A phenylalanine sits in a loop of the AraC effector-binding domain-containing protein from Burkholderia, just past the end of a helix. Glycines, a proline and several charged residues surround it in the sequence, so a binder at this site meets greasy surface, backbone and charge in quick succession.

The target sequence: MTEYRVEIRQARAIDVLAVDHVGPYPEINRAFDTLSAWIGERGLFGPETQCIGIFHDDPHTTPAEQLHAQACFALGPATASINVTPPVTHAAIAGGEHAVLVHRGPYADLQQAYDWLYGTWLPNSGRESADAPPFELYLNSPADTQPADLVTEIHVPLR

The starting design, a 63-residue minibinder: KLSLPELQRRLFRFLREGGDPDGFEELLKEAPNEEDKEILRKIYEKISWIFEAIRERSRRFRR

Predicted structure:
């Protein structure tokens, strides 16, 4: 039986640059490719860059070809001031309390963690989710990390 | 000598093309001072980390 742990953290708002992805969630890497190229050709990467995925729709209730997600990079405090061109847009992750699950394992297993968060933890927590989507913060890279050792924070903003 | 934004653009292109540590050391010689070199080293590490993540996801769908 997999055992998940959730911490409630006070989070600051995060401004990001984003590229929208509509379609099966495993294919979000195409949006990350587009966004990283846009940022890199303009010399905008920095040591504080964070990689974030925002997932707007529940795969259990939305057909795969209609799922909406956003590939995102946070580039530090000036992110909101950067002038963008399509397909790159501005987005913001709301501050406040977040339920945070630290997931260890392949990205393919993340849906099970969401199912438990929304189906088990949240109903028994005494809390309600905010009117904001969950998002994923990637703490390490598959470049030098085996799938079983990947670490991803799942954030559910709370009311 | 090249500005830090231009060096970052060259670094991004270099890494996108599969660059190695020796090529990065040559790029560092274009920086005008040690402060810019240190900033560029930190950016190199971050971009390499991001690119390897993206490359690994792309390999999964092999075309």
């Amino acid at each position: 039986m997999t055992e998940y742990r959730v911490e409630i953290r006070q989070a600051r708002a995060i401004d990001v640059l984003a590229v929208d992805h509509v379609g099966p969630y495993p294919e979000i890497n195409r949006a990350f490719d587009t966004l990283s190229a846009w940022i890199g050709e303009r010399g905008l990467f920095g040591p504080e860059t964070q990689c974030i995925g925002i997932f707007h729709d529940d795969p259990h209730t939305t057909p795969a070809e209609q799922l909406h997600a956003q590939a995102c990079f946070a580039l530090g405090p000036a992110t909101a001031s950067i002038n963008v061109t399509p397909p790159v847009t501005h987005a913001a992750i709301a501050g406040g309390e977040h339920a945070v699950l630290v997931h260890r394992g392949p990205y393919a297993d993340l849906q099970q963690a969401y199912d438990w968060l929304y189906g088990t933890w949240l109903p028994n927590s005494g809390r309600e989710s905010a009117d904001a989507p969950p998002f994923e913060l990637y703490l390490n890279s598959p470049a030098d990390t085996q799938p079983a050792d990947l670490v991803t924070e799942i954030h559910v903003p709370l009311r | 000598k090249l500005s830090l934004p231009e060096l970052q653009r060259r670094l991004f292109r270099f890494l996108r093309e599969g660059g190695d540590p020796d090529g990065f050391e040559e790029l560092l010689k274009e920086a005008p001072n040690e402060e810019d070199k240190e900033i560029l080293r930190k950016i190199y590490e971050k971009i390499s980390w991001i690119f390897e993540a993206i490359r690994e996801r792309s390999r999964r769908f092999r075309r």

That phenylalanine is the target's F45. The binder's first helix lies against the target helix leading up to it, while the binder's third helix runs past F45 toward the target's Y138 and Y107. Each variant below edits the best design so far, called the parent, and is compared with it. All structures and binding outcomes here are computational estimates, and none has been measured.

## Variant 1: F12L+K42Q

With F12L+K42Q, the binder is predicted to bind more weakly than the starting design, which remains the parent. In that design, F12 on the first helix nestles against the target's S36, A37, G40 and F45, and K42 on the third helix rests on the target's P47.

The variant cannot be placed reliably on the target, so its contacts are unknown. Leucine may cover a surface of small residues less well than a flat ring does, but the loss of the lysine could also contribute.

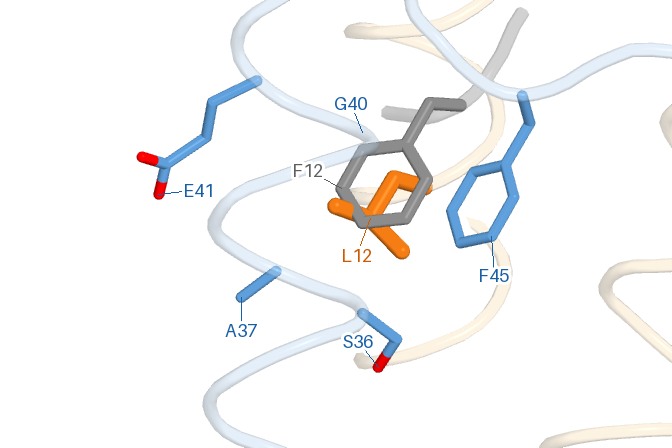
The binder's F12L edit, with the old side chain in gray, the new one in orange, and target residues S36, A37, G40, E41 and F45 in blue. These views use one predicted model apiece and draw its polar contacts as dashes; the text goes by what most predictions agree on, which may be fewer bonds.

## Variant 2: E52A+R60I

E52A+R60I is predicted to bind more tightly, and it becomes the parent. Both edits lie on the third helix. The binder's E52 touches the target's A143, and the smaller alanine meets P142 as well. R60 has no lasting partner, whereas isoleucine settles against the target's Y107 and A108.

Each edit trades a charged side chain for a nonpolar one beside largely nonpolar target residues. That better match plausibly explains the gain, though the credit cannot be divided.

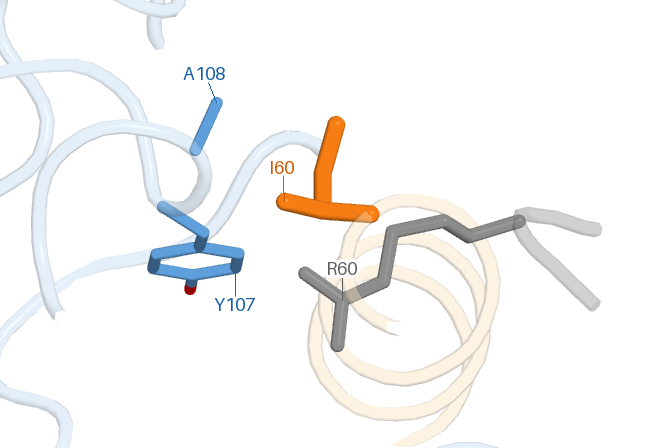
R60I beside target residues Y107 and A108, with the old binder overlaid on the new pose.

## Variant 3: F61Q+R62K

F61Q+R62K leaves predicted binding about the same, so the parent stays. Near the binder's C-terminus, F61 leans on the target's Y25 and P26, and glutamine keeps only the P26 contact. Neither arginine nor lysine at binder position 62 engages the target steadily. The aromatic ring at this end of the helix appears dispensable.

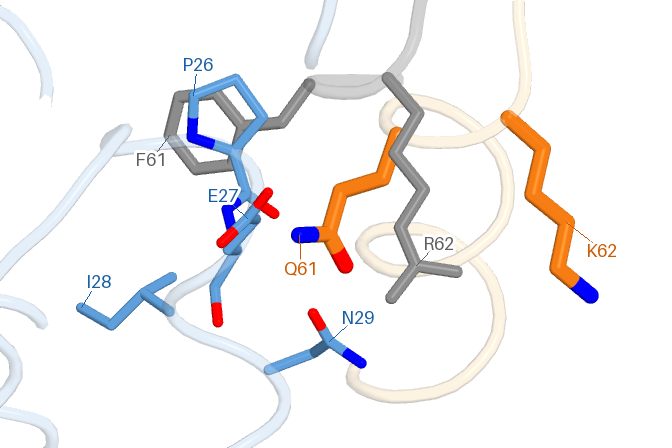
F61Q+R62K near target residues P26, E27, I28 and N29, with the old binder overlaid on the new pose.

## Variant 4: Q8E

The single edit Q8E gives a design predicted to bind more weakly, and it is dropped. On the first helix, Q8 lies along the target's G43, L44 and F45 and hydrogen bonds to their backbone. Glutamate loses those bonds and only touches G43.

The side chains are nearly the same shape, but an amide can donate hydrogen bonds and a carboxylate cannot. Backbone carbonyl oxygens in this loop probably call for a donor and make poor neighbors for a negative charge.

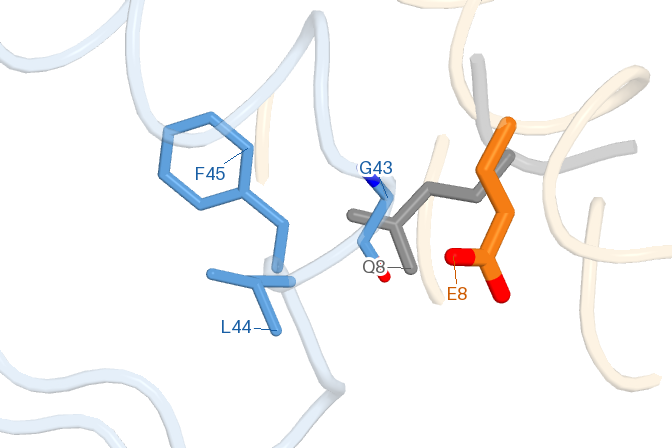
Q8E beside target residues G43, L44 and F45.

## Variant 5: R9E+K46E

Carrying R9E+K46E, the binder is predicted to bind far more weakly, and neither edit is kept. In the parent, R9 on the first helix lies against the target's E41 and R42. K46 on the third helix touches the target's T49 and hydrogen bonds to its backbone.

No dependable bound arrangement emerges for the variant. Both edits reverse a charge, likely bringing an acid near the target's E41 and removing the donor to T49. Either could be costly.

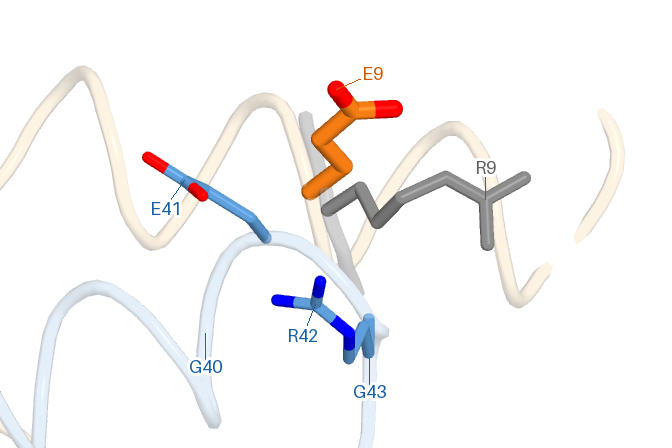
R9E with target residues G40, E41, R42 and G43.

## Variant 6: R9H+E56D+S58K

R9H+E56D+S58K is predicted to bind much more weakly than the parent and is set aside. Besides R9's contacts with the target's E41 and R42, the parent has E56 against the target's Y107 and P142, and S58 against N29.

The variant's position is too uncertain to show what replaces these. Histidine and aspartate have less reach than the residues they succeed, and lysine needs more room than serine, but no single cause can be picked out.

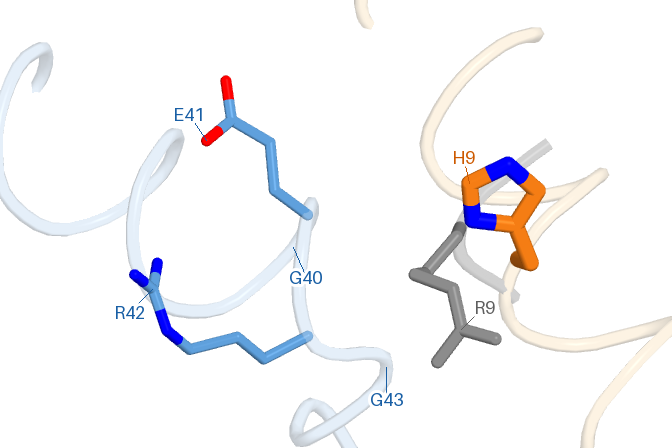
R9H with target residues G40, E41, R42 and G43.

## Variant 7: K42R+A53I+R55Y

With K42R+A53I+R55Y, the design is predicted to bind more tightly, and all three third-helix edits carry forward. The binder's new R42 keeps the contact with the target's P47 and adds a salt bridge to E48. A53 only grazes the target's Y107, S141 and P142, while the larger isoleucine sits against Y138 and S141. Binder position 55 has no steady partner before or after.

Nearby, the binder's W49 loses contact with the target's Y138 and gains a hydrogen bond to D144, an acid that now also lies close to the binder's negatively charged E45. The salt bridge and the better-filled space are plausible sources of the gain, though this variant does not separate them.

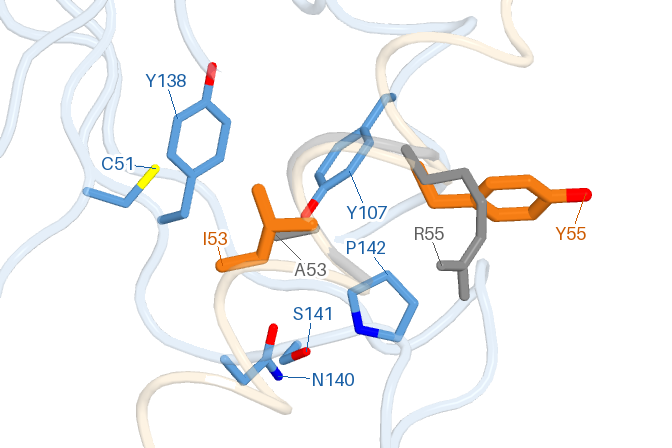
A53I+R55Y with target residues C51, Y107, Y138, N140, S141 and P142.

## Variant 8: I47L

I47L is predicted to bind more weakly, so isoleucine stays. Either side chain reaches from the third helix to the target's F45, and the losses appear elsewhere. The binder's R9 leaves the target's R42, its R16 loses a salt bridge to the target's E41, and its K46 no longer bonds to the backbone of T49.

Leucine differs from isoleucine only in where it branches. That difference in shape may be enough to shift how both helices sit on the target.

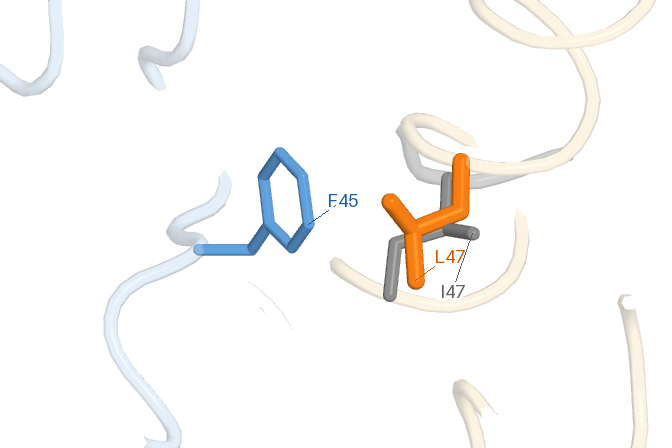
I47L beside the target's F45.

## Variant 9: R62F

R62F makes no real difference to predicted binding and is not adopted. In the current parent, R62 at the tip of the third helix touches the target's Q111 and hydrogen bonds to it. Phenylalanine keeps the contact without the bond. A hydrogen bond at the edge of an interface competes with water, which may be why this one seems worth little.

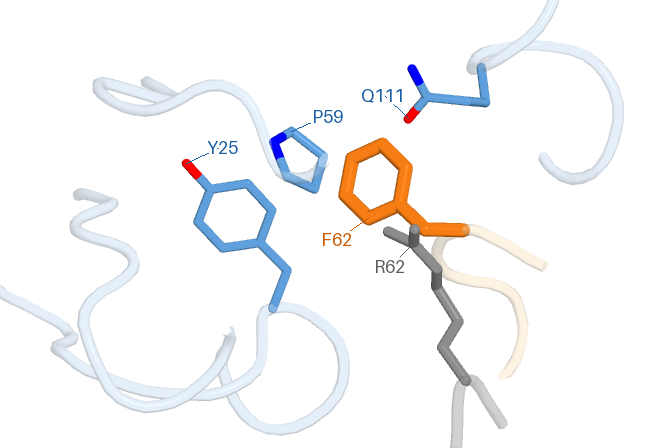
R62F with target residues Y25, P59 and Q111, the old binder overlaid on the new pose.

## Variant 10: R42I

After the edit R42I, the binder is predicted to bind more weakly, and the parent keeps its arginine. Isoleucine still meets the target's P47 but cannot form the salt bridge to E48. The binder's neighboring I43 also loses touch with P47.

Because this edit stands alone, it suggests that covering the proline is only part of the job, and that a long, positive side chain able to reach E48 adds something.

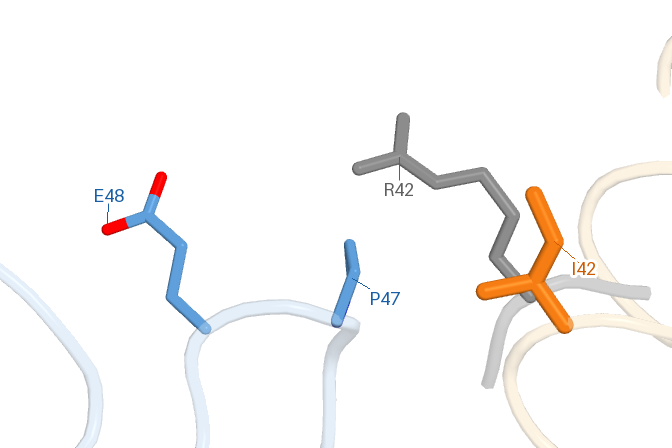
The binder's R42I beside target residues P47 and E48.

## Variant 11: A52P+I53K

A52P+I53K is predicted to bind far more weakly and is discarded. The parent's A52 rests on the target's P142 and A143, and its I53 on Y138 and S141. The variant yields no trustworthy placement to compare with these.

Both edits are suspect. Proline lacks the backbone hydrogen that the middle of a helix needs, and lysine would bring a charge into a spot bordered by aromatic rings.

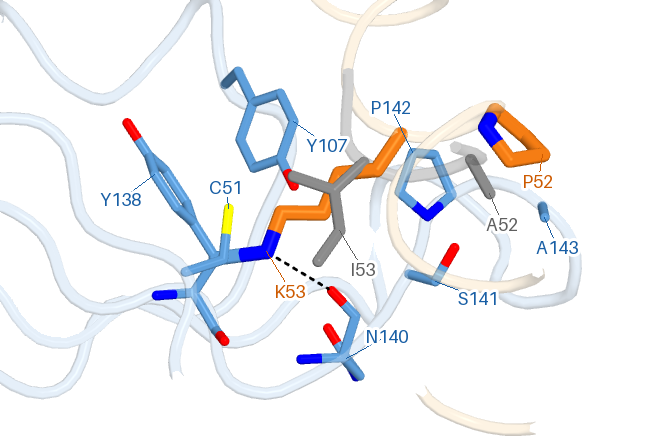
A52P+I53K with target residues C51, Y107, Y138 and N140 through A143.

## Variant 12: R9E+S58V

The pair R9E+S58V yields a binder predicted to bind much more weakly, leaving the parent in place. Where R9 lies against the target's E41 and R42, glutamate only brushes G40 and E41. Valine at binder position 58 keeps serine's contact with the target's N29 and adds P26. Elsewhere, the binder's own R42 loses its salt bridge to the target's E48.

Repulsion between the new glutamate and E41 is a reasonable explanation. Every variant replacing R9 shows a large predicted loss, although each carries other edits too.

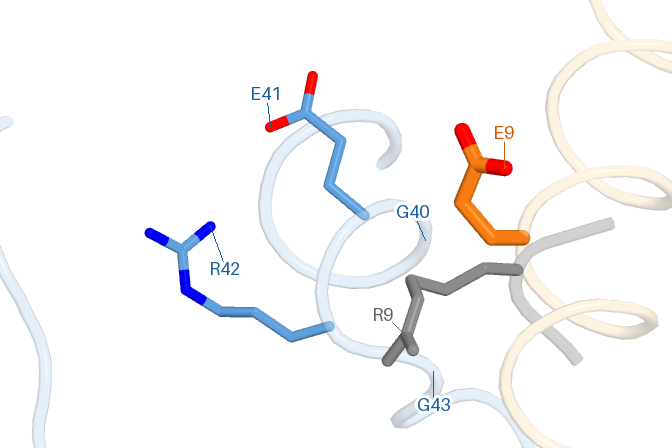
R9E beside the target stretch G40, E41, R42 and G43.

## Variant 13: R59G

With R59G, predicted binding is essentially unchanged, and the parent is retained. Neither residue at this late third-helix position holds a steady contact with the target, though the binder's adjacent I60 slips away from the target's A108. Glycine tends to loosen helices, but so near the chain's end that seems to cost little.

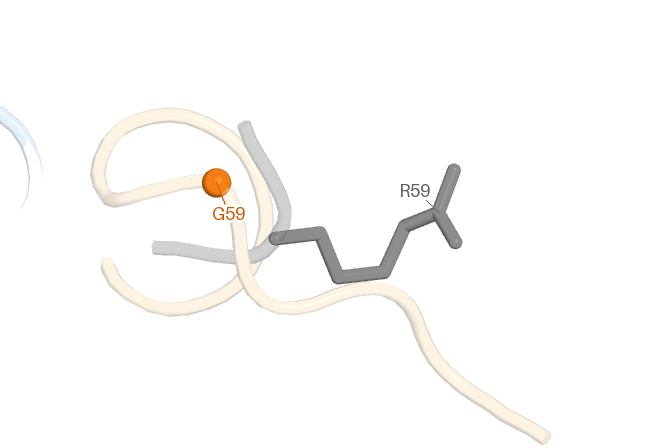
R59G, with no target residue close enough to be drawn.

## Variant 14: I53Y+F61S

I53Y+F61S is predicted to bind more tightly and takes over as parent. Where I53 meets the target's Y138 and S141, tyrosine reaches F32, C51, Y107 and Y138, and hydrogen bonds to Y138. Binder position 61 has no steady contact on either side of this comparison.

The neighbors adjust too. The binder's W49 gives up its bond to the target's D144 and settles against C51 and Y138, while its E45 is no longer close to D144. The binder's R57 gains the target's N29, and its I50 loses T49. A ring filling an aromatic pocket is the likeliest explanation, although I53Y is not tested alone.

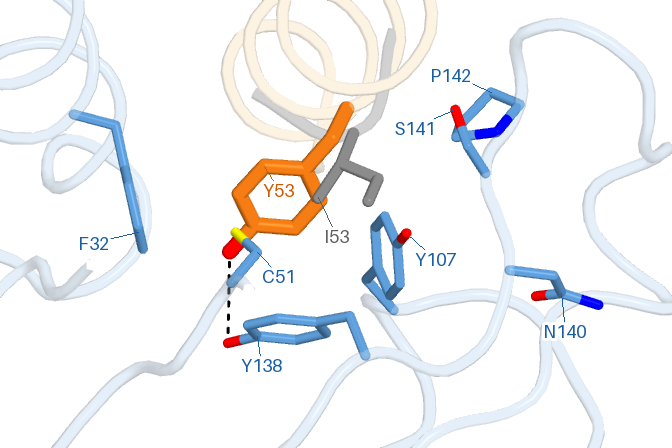
I53Y among target residues F32, C51, Y107, Y138, N140, S141 and P142.

## Variant 15: Q8L+F12M

With Q8L+F12M, the binder is predicted to bind far more weakly, so both edits are dropped. The parent's Q8 hydrogen bonds to the target backbone from G43 to F45, and its F12 covers S36, A37, G40 and F45.

The modelled complex is too uncertain to read new contacts from. Leucine's side chain cannot hydrogen bond and methionine lacks a rigid ring, so the first helix may lose both footholds at once.

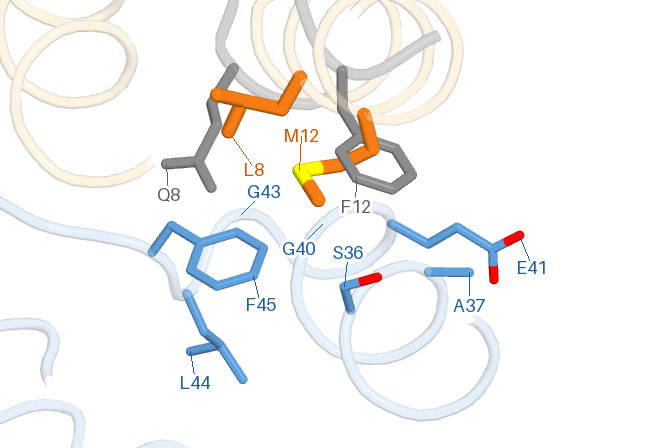
Q8L+F12M with target residues S36, A37, G40, E41, G43, L44 and F45.

## Variant 16: Q8N

Q8N is predicted to bind more tightly, and the edit is kept. Like glutamine, asparagine hydrogen bonds to the backbone of the target's G43 and F45. It gives up the bond to L44, and of those loop residues it rests only against G43.

The contacts alone do not explain the gain. Perhaps the shorter amide keeps the donor that glutamate and leucine lack while giving up less flexibility on binding.

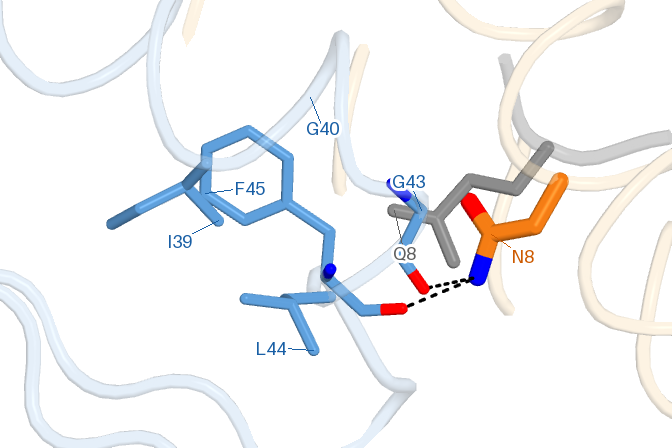
Q8N with target residues I39, G40, G43, L44 and F45.

## The final design

Variant 16 is the best design overall and is predicted to bind far more tightly than the start. It carries Q8N+K42R+E52A+A53Y+R55Y+R60I+F61S.

Its sequence: KLSLPELNRRLFRFLREGGDPDGFEELLKEAPNEEDKEILRRIYEKISWIFAYIYERSRISRR

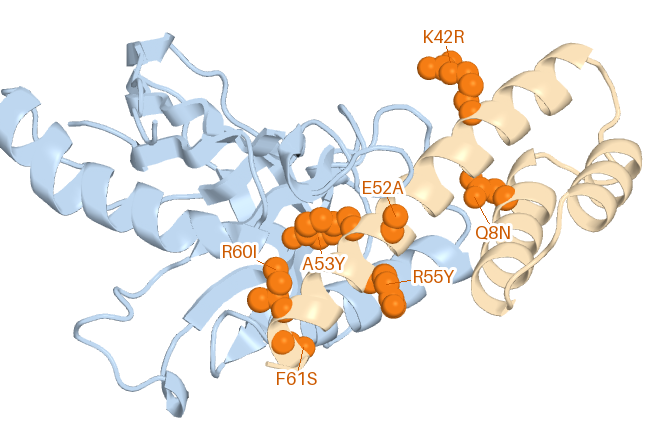
The final complex, with the target in pale blue, the binder in pale orange and the side chains that differ from the start as orange spheres.

## What this target wants from a binder

On the binder's first helix, the predictions favor a neutral amide at position 8, preferably asparagine, to bond to the backbone around the target's F45. They also favor keeping the ring of F12 over the target's small helix residues and R9 near E41, though that evidence comes from combined edits. The binder's R16 pairs with E41 as well.

On the third helix, they favor arginine at 42 for the target's E48 and isoleucine at 47 against F45, with K46 bonding to the T49 backbone. The binder's W49, I50, Y53 and I54 form a largely hydrophobic center facing the target's F32, C51, F73 and Y138, and its R57 forms a salt bridge with E136. Of those five binder positions only 53 is varied, and tyrosine appears to suit it best. Alanine at 52 and isoleucine at 60 are favored as a pair.

Binder positions 59, 61 and 62 tolerate the changes tried, even though S61 ends up touching the target's P26 and E27 and bonding to N29. The predictions argue against an acid at position 8, leucine at 47 and a nonpolar side chain at 42. Less certainly, they warn against acids at 9 and 46, losing the ring at 12, and putting proline at 52 or lysine at 53.